# A helical minibinder against an Actinoplanes PH domain-containing protein

## The starting design

The starting design is an 86-residue minibinder whose two helices lie against a PH domain-containing protein from Actinoplanes. None of these binders has been made or assayed, so every structure and binding outcome is computed.

Target sequence: MIRSPERPYRAGLALVAGVAFLTHAAAADGLFDTVLNGLTGVAGVVLAWRVYATGVVLTPVAVRDIRVLRRPSWPTSEIADVTYGRPGGLWGGQCLMLTLRDGAVVPLLGSRVYAHFPIAAHPRWLAATAATLRDVIR

Starting binder: SSDEKEEIALQAITEKFFKMFPDLVEINEEIRELKRQLKAAEDAGASDEEIAEIKKKLKEAKAKKRKLIIGFLLHMIKQVAWALSD

Backbone model:
Amino acid sequence: MIRSPERPYRAGLALVAGVAFLTHAAAADGLFDTVLNGLTGVAGVVLAWRVYATGVVLTPVAVRDIRVLRRPSWPTSEIADVTYGRPGGLWGGQCLMLTLRDGAVVPLLGSRVYAHFPIAAHPRWLAATAATLRDVIR
Amino acid sequence: SSDEKEEIALQAITEKFFKMFPDLVEINEEIRELKRQLKAAEDAGASDEEIAEIKKKLKEAKAKKRKLIIGFLLHMIKQVAWALSD
Repeated sequence: MIRSPERPYRAGLALVAGVAFLTHAAAADGLFDTVLNGLTGVAGVVLAWRVYATGVVLTPVAVRDIRVLRRPSWPTSEIADVTYGRPGGLWGGQCLMLTLRDGAVVPLLGSRVYAHFPIAAHPRWLAATAATLRDVIR
Repeated sequence: SSDEKEEIALQAITEKFFKMFPDLVEINEEIRELKRQLKAAEDAGASDEEIAEIKKKLKEAKAKKRKLIIGFLLHMIKQVAWALSD
């Protein structure tokens, strides 16, 4: 399973926010405020769990992209090539990219990394990972 | 299009949270201060009218806090629903 090395940092941020709301729920006055802060806290913890679980699963028959909300998959028979690049639009960073036999290019968002000065090796990691995935699919 | 929706929704939720956070901190401090004022008035034997005025302000501050959190939760639900729609 291929996992972004940056996912623990984003999951950690959501977890801290979620725990903060749960702490306020434990100290809240009355049922309504307890439930309101508690639901918000649980939402934060669930988000942290989902972010931490993101990744790319390779099986002999398919590549599955485990995102925060969705888990799209593509049969290996439909995959022509594996590269890396920017997913475009408002998205930052880079991720693995699948080129399908019909010419479509789809991002594997579970592999996404953001450029940071101390983590200058991320493009090399993406390039090596793309090559490995390409070899396994063949 | 659906590949981009999830990221857009998550960014929108994050941005709304950070915009709400200073207001939430401020209202929590107001609530804490009103609770101190209420205790001090009760300990000093203040009139029923003075205590009721402080309790009214505390109730209003708590209502403001609830509106902030409800507004955030509704925004989050809207973003998730949009991200899951086709």

Binder helix 1 opens with acidic residues that engage target R112 and the R67–R70 loop, then runs on to target A17 and F21. Helix 2 crosses target F32, L36 and T40 and ends beside target R70. Mutations always refer to the binder, and each variant is built on and compared with the working design, the best so far.

## Hydrophobic contacts and the R67–R70 loop

I69N replaces an isoleucine resting against target L36. Its predicted binding is judged worse than that of the working design. The asparagine keeps that contact and hydrogen-bonds to target N37, while binder E6 loses its bond to the target R70 backbone. The new polar bond probably does not repay the loss of hydrophobic surface.

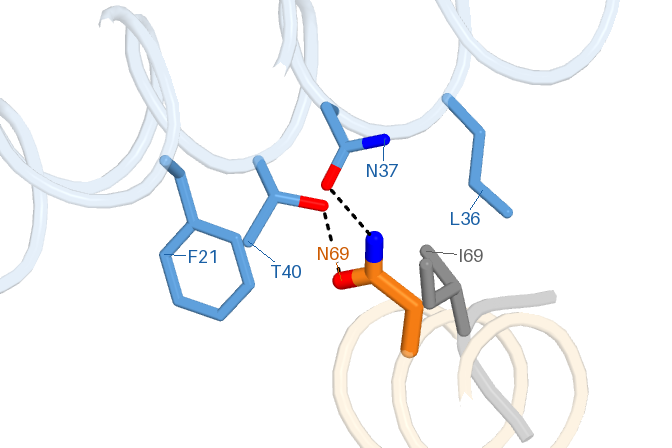
I69N near target F21, L36, N37 and T40, with the old side chain gray, the new one orange and target residues blue. Only one of the repeated predictions is pictured each time, with dashes for its possible hydrogen bonds; a bond that most other predictions lack is treated as absent in the text.

L24F/L73K/D86N alters leucines touching target F21 and T40, respectively, and an aspartate paired with target R70. It is predicted to reduce affinity sharply. No reliable bound arrangement emerges. Burying a lysine or giving up the salt bridge could be costly, but the effects cannot be separated.

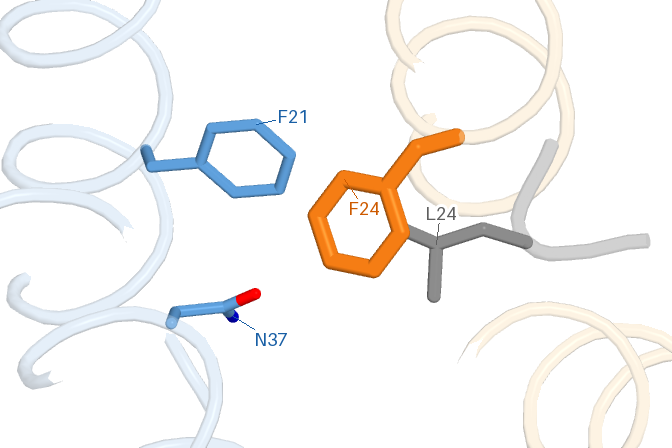
L24F with target F21 and N37.

E6T shortens a glutamate that lies along target R67, V68 and L69 and hydrogen-bonds to the backbone of V68, L69 and R70. The computed call is greatly weakened binding. The binder no longer settles convincingly on the target. This lone mutation suggests that E6 is an anchor, with a reach and charge suited to the loop's backbone amides.

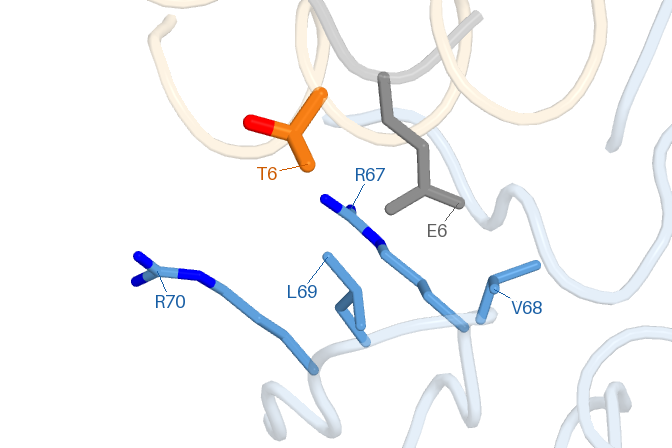
E6T beside target R67, V68, L69 and R70.

L84D/S85D changes a leucine whose backbone bonds to target R70 and a serine that only grazes it. The pair is a large predicted setback. Its placement is uncertain, so contacts offer no explanation, but extra acid near an arginine is evidently not enough.

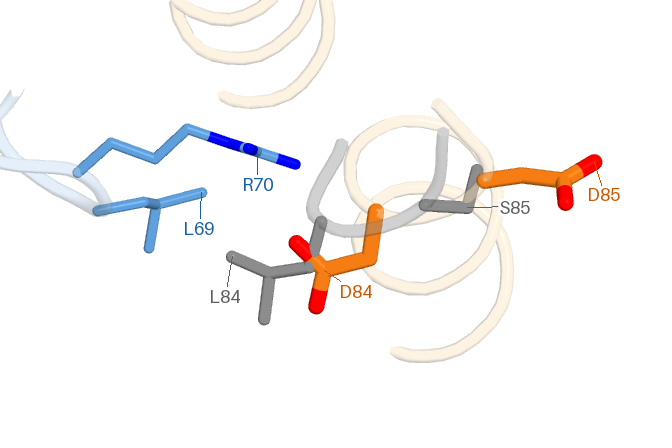
L84D/S85D laid onto the earlier design's pose, with target L69 and R70.

F17T/L84K/S85D changes the same two positions, plus a phenylalanine against target A17 and F21. In silico, it should lower affinity substantially. Again there is no trustworthy pose. Lost aromatic packing may contribute, as may the replacement of L84 or S85.

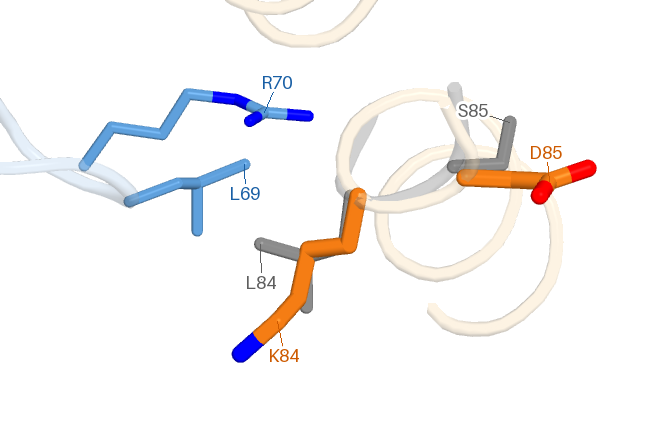
L84K and S85D near target L69 and R70.

D3M/A83I/L84W replaces an aspartate that touches target P107 and pairs with R67, along with two residues whose backbones bond to target R70. Modelled binding is judged far worse. The complex is poorly defined; a lost salt bridge and crowding at the end of helix 2 are both plausible causes.

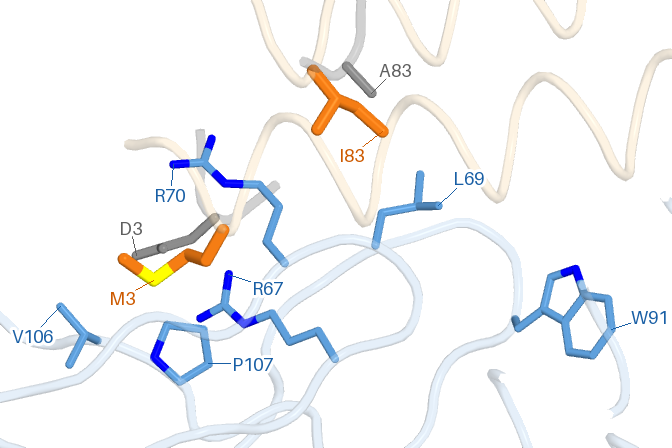
D3M and A83I with target R67, L69, R70, W91, V106 and P107.

## Along helix 1

T14F replaces a threonine with no consistent target contact. It is predicted to enhance affinity and becomes the working design. The ring lies against target R10, L13 and A14, probably covering a surface that threonine could not reach. Binder E7 gains a salt bridge to target R10 and E4 reaches target P87 and G88, although binder L10 leaves target V68 and M76 leaves target A43.

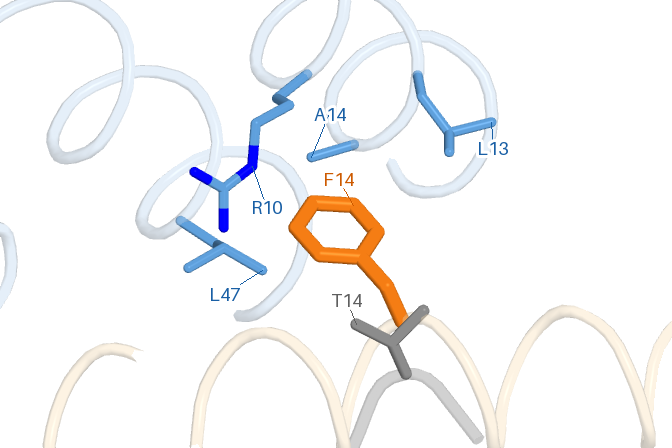
T14F with target R10, L13, A14 and L47.

E4L/L10I changes that glutamate at target P87 and G88, and a leucine now touching target R10, L47 and V51. The predicted call is improved binding, and both mutations are kept. L4 holds the same loop contacts, I10 meets target V68, and binder F14 extends to target L47. Leucine may suit the proline better than a charge does, and isoleucine may leave room for F14, but neither is tested alone.

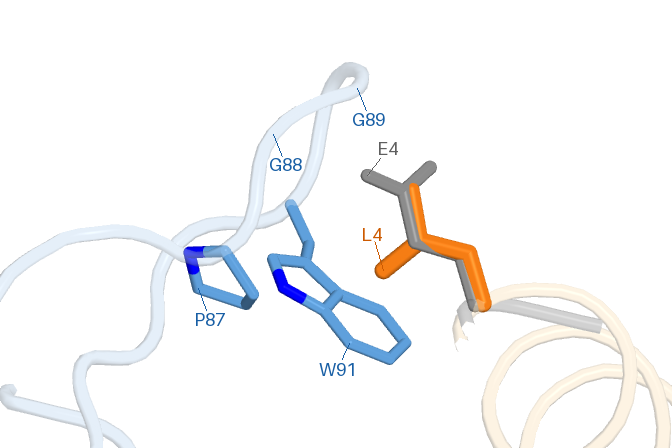
E4L beside target P87, G88, G89 and W91.

E6K/E7D/F18L alters the glutamate bonded to the target's R67–R70 loop, another that pairs with target R10 and R112 and bonds to Y114, and a phenylalanine on target L13. The combination is a major setback for predicted binding. No dependable pose is found. Given E6T, losing E6 is a likely cause, and a shorter acid at position 7 may add to it.

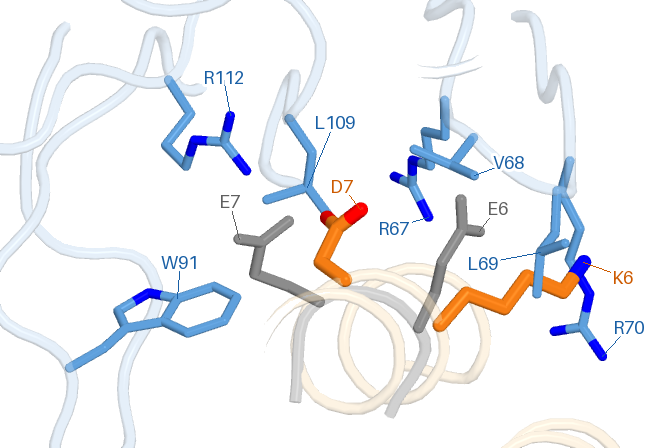
E6K and E7D laid onto the earlier design's pose, with target R67–R70, W91, L109 and R112.

## Helix 2 across target L36 and T40

I8E/I69Q replaces one isoleucine without a stable contact and another that now touches target F21, L36 and T40. By computation, affinity should fall steeply. E8 meets target W91, while Q69 bonds to target N37 and loses T40. As with I69N, a polar group seems a poor trade here, though a charge against tryptophan may also hurt.

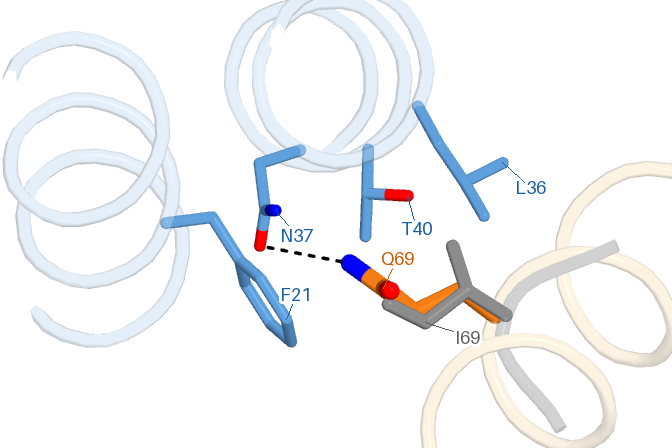
I69Q with target F21, L36, N37 and T40.

L73F/H75S changes the leucine on target T40 and a histidine that makes no lasting target contact. Predicted binding is judged much worse. F73 only brushes T40 and S75 stays unengaged, while binder R66 loses target L36 and I69 loses T40. The ring may disturb how helix 2 sits.

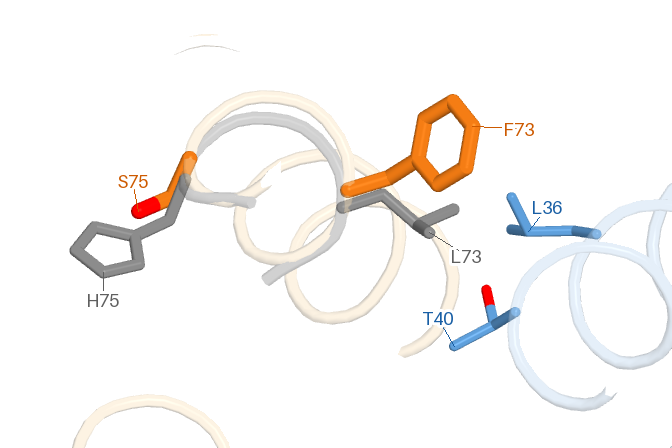
L73F/H75S with target L36 and T40.

I69Q/L73F combines substitutions at the two residues covering target F21, L36 and T40. It is expected to reduce affinity greatly. F73 now reaches target L36, L39 and T40, but Q69, again bonded to target N37, loses F21 and T40. Binder K65 also loses its bond to target H24. Wider contact by the ring apparently cannot make up for these changes.

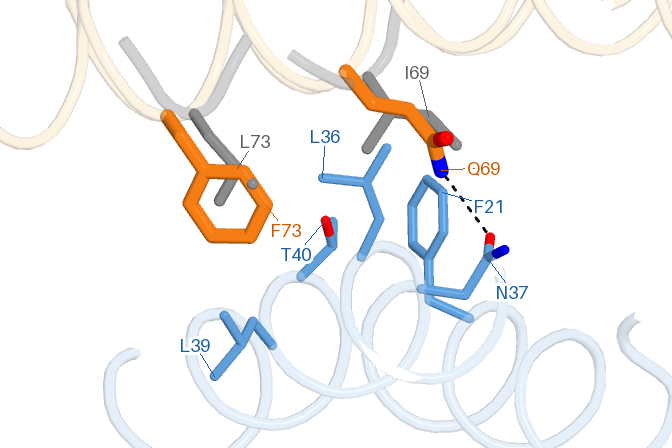
I69Q/L73F with target F21, L36, N37, L39 and T40.

## The start of helix 1 and contacts across the interface

E6R/E7W/F72V replaces the glutamates at the target's R67–R70 loop and R10/R112 pair, and a phenylalanine on target T40. The modelled call is weakened binding. The binder adopts a different pose, with R6 against target W49 and R50 and close to the like charges of R50 and R71. W7 and V72 only skim the target. Losing both acids probably removes what held the original orientation.

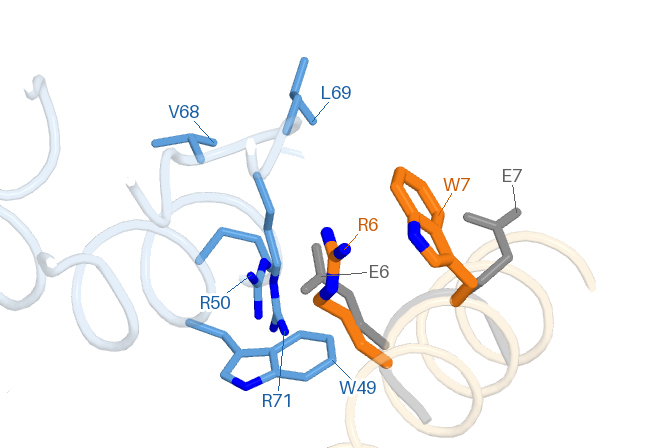
E6R and E7W, with the old binder laid onto the new pose, near target W49, R50, V68, L69 and R71.

L4I/I13Y/I70Y changes residues that touch target P87 and G88, graze target L47, and rest on target L36, respectively. It is a large setback for computed binding. I4 adds target L109, Y13 leans on L47 and Y70 keeps L36, while binder F14 trades L47 for target W91. These contacts do not explain the size of the loss, though tyrosine bulk may matter.

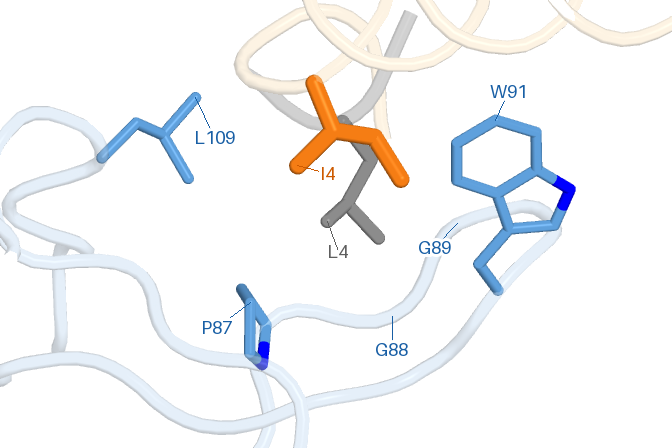
L4I with target P87, G88, G89, W91 and L109.

E7A/F17L/F72H removes the acid linking target R10, R112 and Y114, the ring on target A17 and F21, and the ring on target T40. In silico, it should lower affinity. A7 touches only target L109, L17 keeps only A17, and H72 disengages. Lost salt bridges and thinner packing could each contribute.

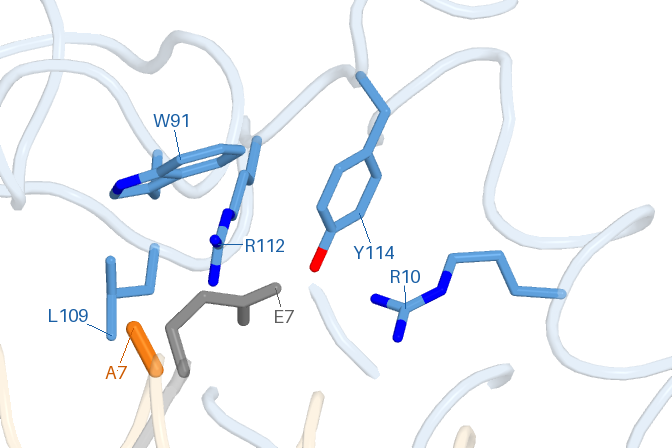
E7A with target R10, W91, L109, R112 and Y114.

L4I/I8L/F18L changes the leucine at target P87 and G88, an isoleucine with no regular contact, and the phenylalanine on target L13. Its predicted binding is judged better, and all three mutations enter the working design. I4 touches target P87 and P107, L8 reaches target W91, and L18 retains L13, although binder D3 swaps its salt bridge with target R67 for a backbone hydrogen bond. Covering W91 is a plausible gain, but is not isolated. L4I and F18L each appeared in a poorer variant, where the accompanying mutations were probably responsible.

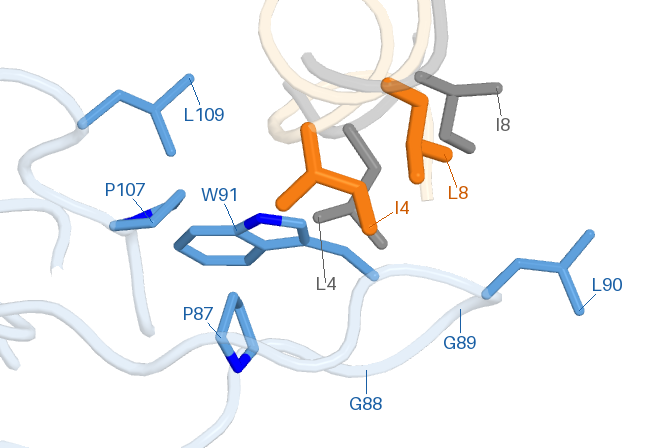
L4I and I8L with target P87–W91, P107 and L109.

I69F/L84F enlarges the isoleucine on target F21, L36 and T40, and the leucine now against target L69 and R70. It is predicted to reduce affinity markedly. F69 adds target N37, and F84 keeps its neighbors but loses the backbone bond to R70. Binder E7 also loses its salt bridge to target R10. Size and shape appear to matter as well as hydrophobicity, though either ring could be responsible.

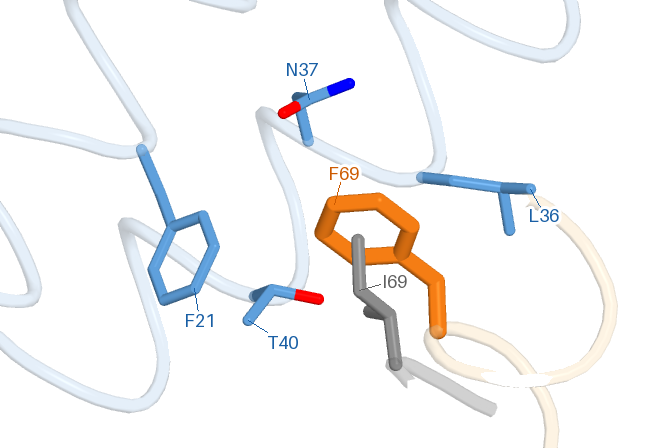
I69F with target F21, L36, N37 and T40.

E7Y/A83G replaces the glutamate bonded to target R10, R112 and Y114, and an alanine in slight contact with target L69 and R70. The computed call is severely weakened binding. Y7 lies against target P87, L109 and R112 without the glutamate's polar bonds, and G83 merely grazes R70. Packing probably cannot replace the charge pairing, and glycine may also loosen the helix.

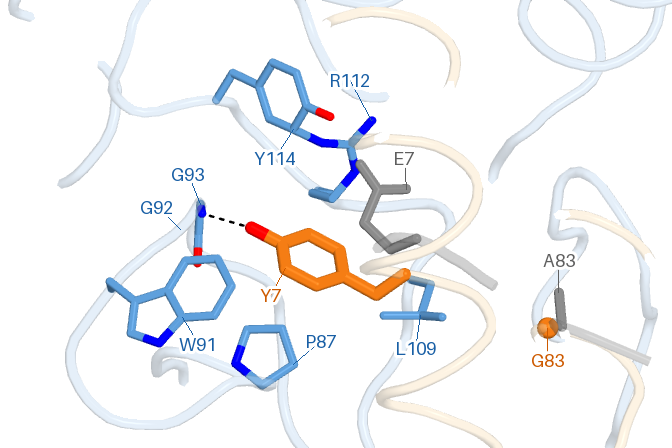
E7Y/A83G with target P87, W91, G92, G93, L109, R112 and Y114.

## What this target wants

The best design carries E4I/I8L/L10I/T14F/F18L. It is predicted to bind far better than the start, with a confidently modelled interface.

Final binder: SSDIKEELAIQAIFEKFLKMFPDLVEINEEIRELKRQLKAAEDAGASDEEIAEIKKKLKEAKAKKRKLIIGFLLHMIKQVAWALSD

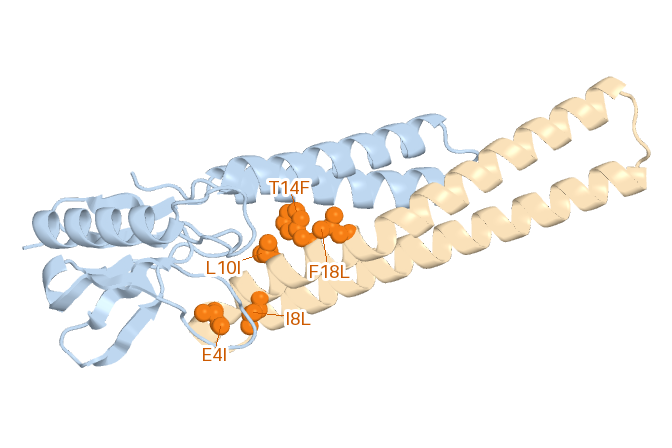
The final complex, with the target pale blue, the binder pale orange and side chains that differ from the start as orange spheres.

The predictions favor two glutamates early in binder helix 1: E6 for the backbone of target V68–R70, and E7 for target R10, R112 and Y114. Around them they favor hydrophobic coverage. The clearest case is F14, which ends up against target R10, L13, A14, L47 and V51. Aliphatic residues at binder positions 4, 8, 10 and 18 meet target P87, W91, V68 and L13, respectively, though their support comes only from combinations. Binder F17 covers target A17 and F21.

On helix 2, the predictions favor keeping I69, I70, F72 and L73 over the target's F21, F32, L36 and T40 surface, and L84 at target L69 and R70. Binder K35, K62 and R66 pair with target D29 and D33, but were never varied.

The changes to avoid, on this computed evidence, are replacing either glutamate, putting a polar residue at position 69 for a bond to target N37, and adding aromatic bulk or charge at the helix 2 contacts. Most of these warnings rest on combined mutations; only E6T and I69N stand alone.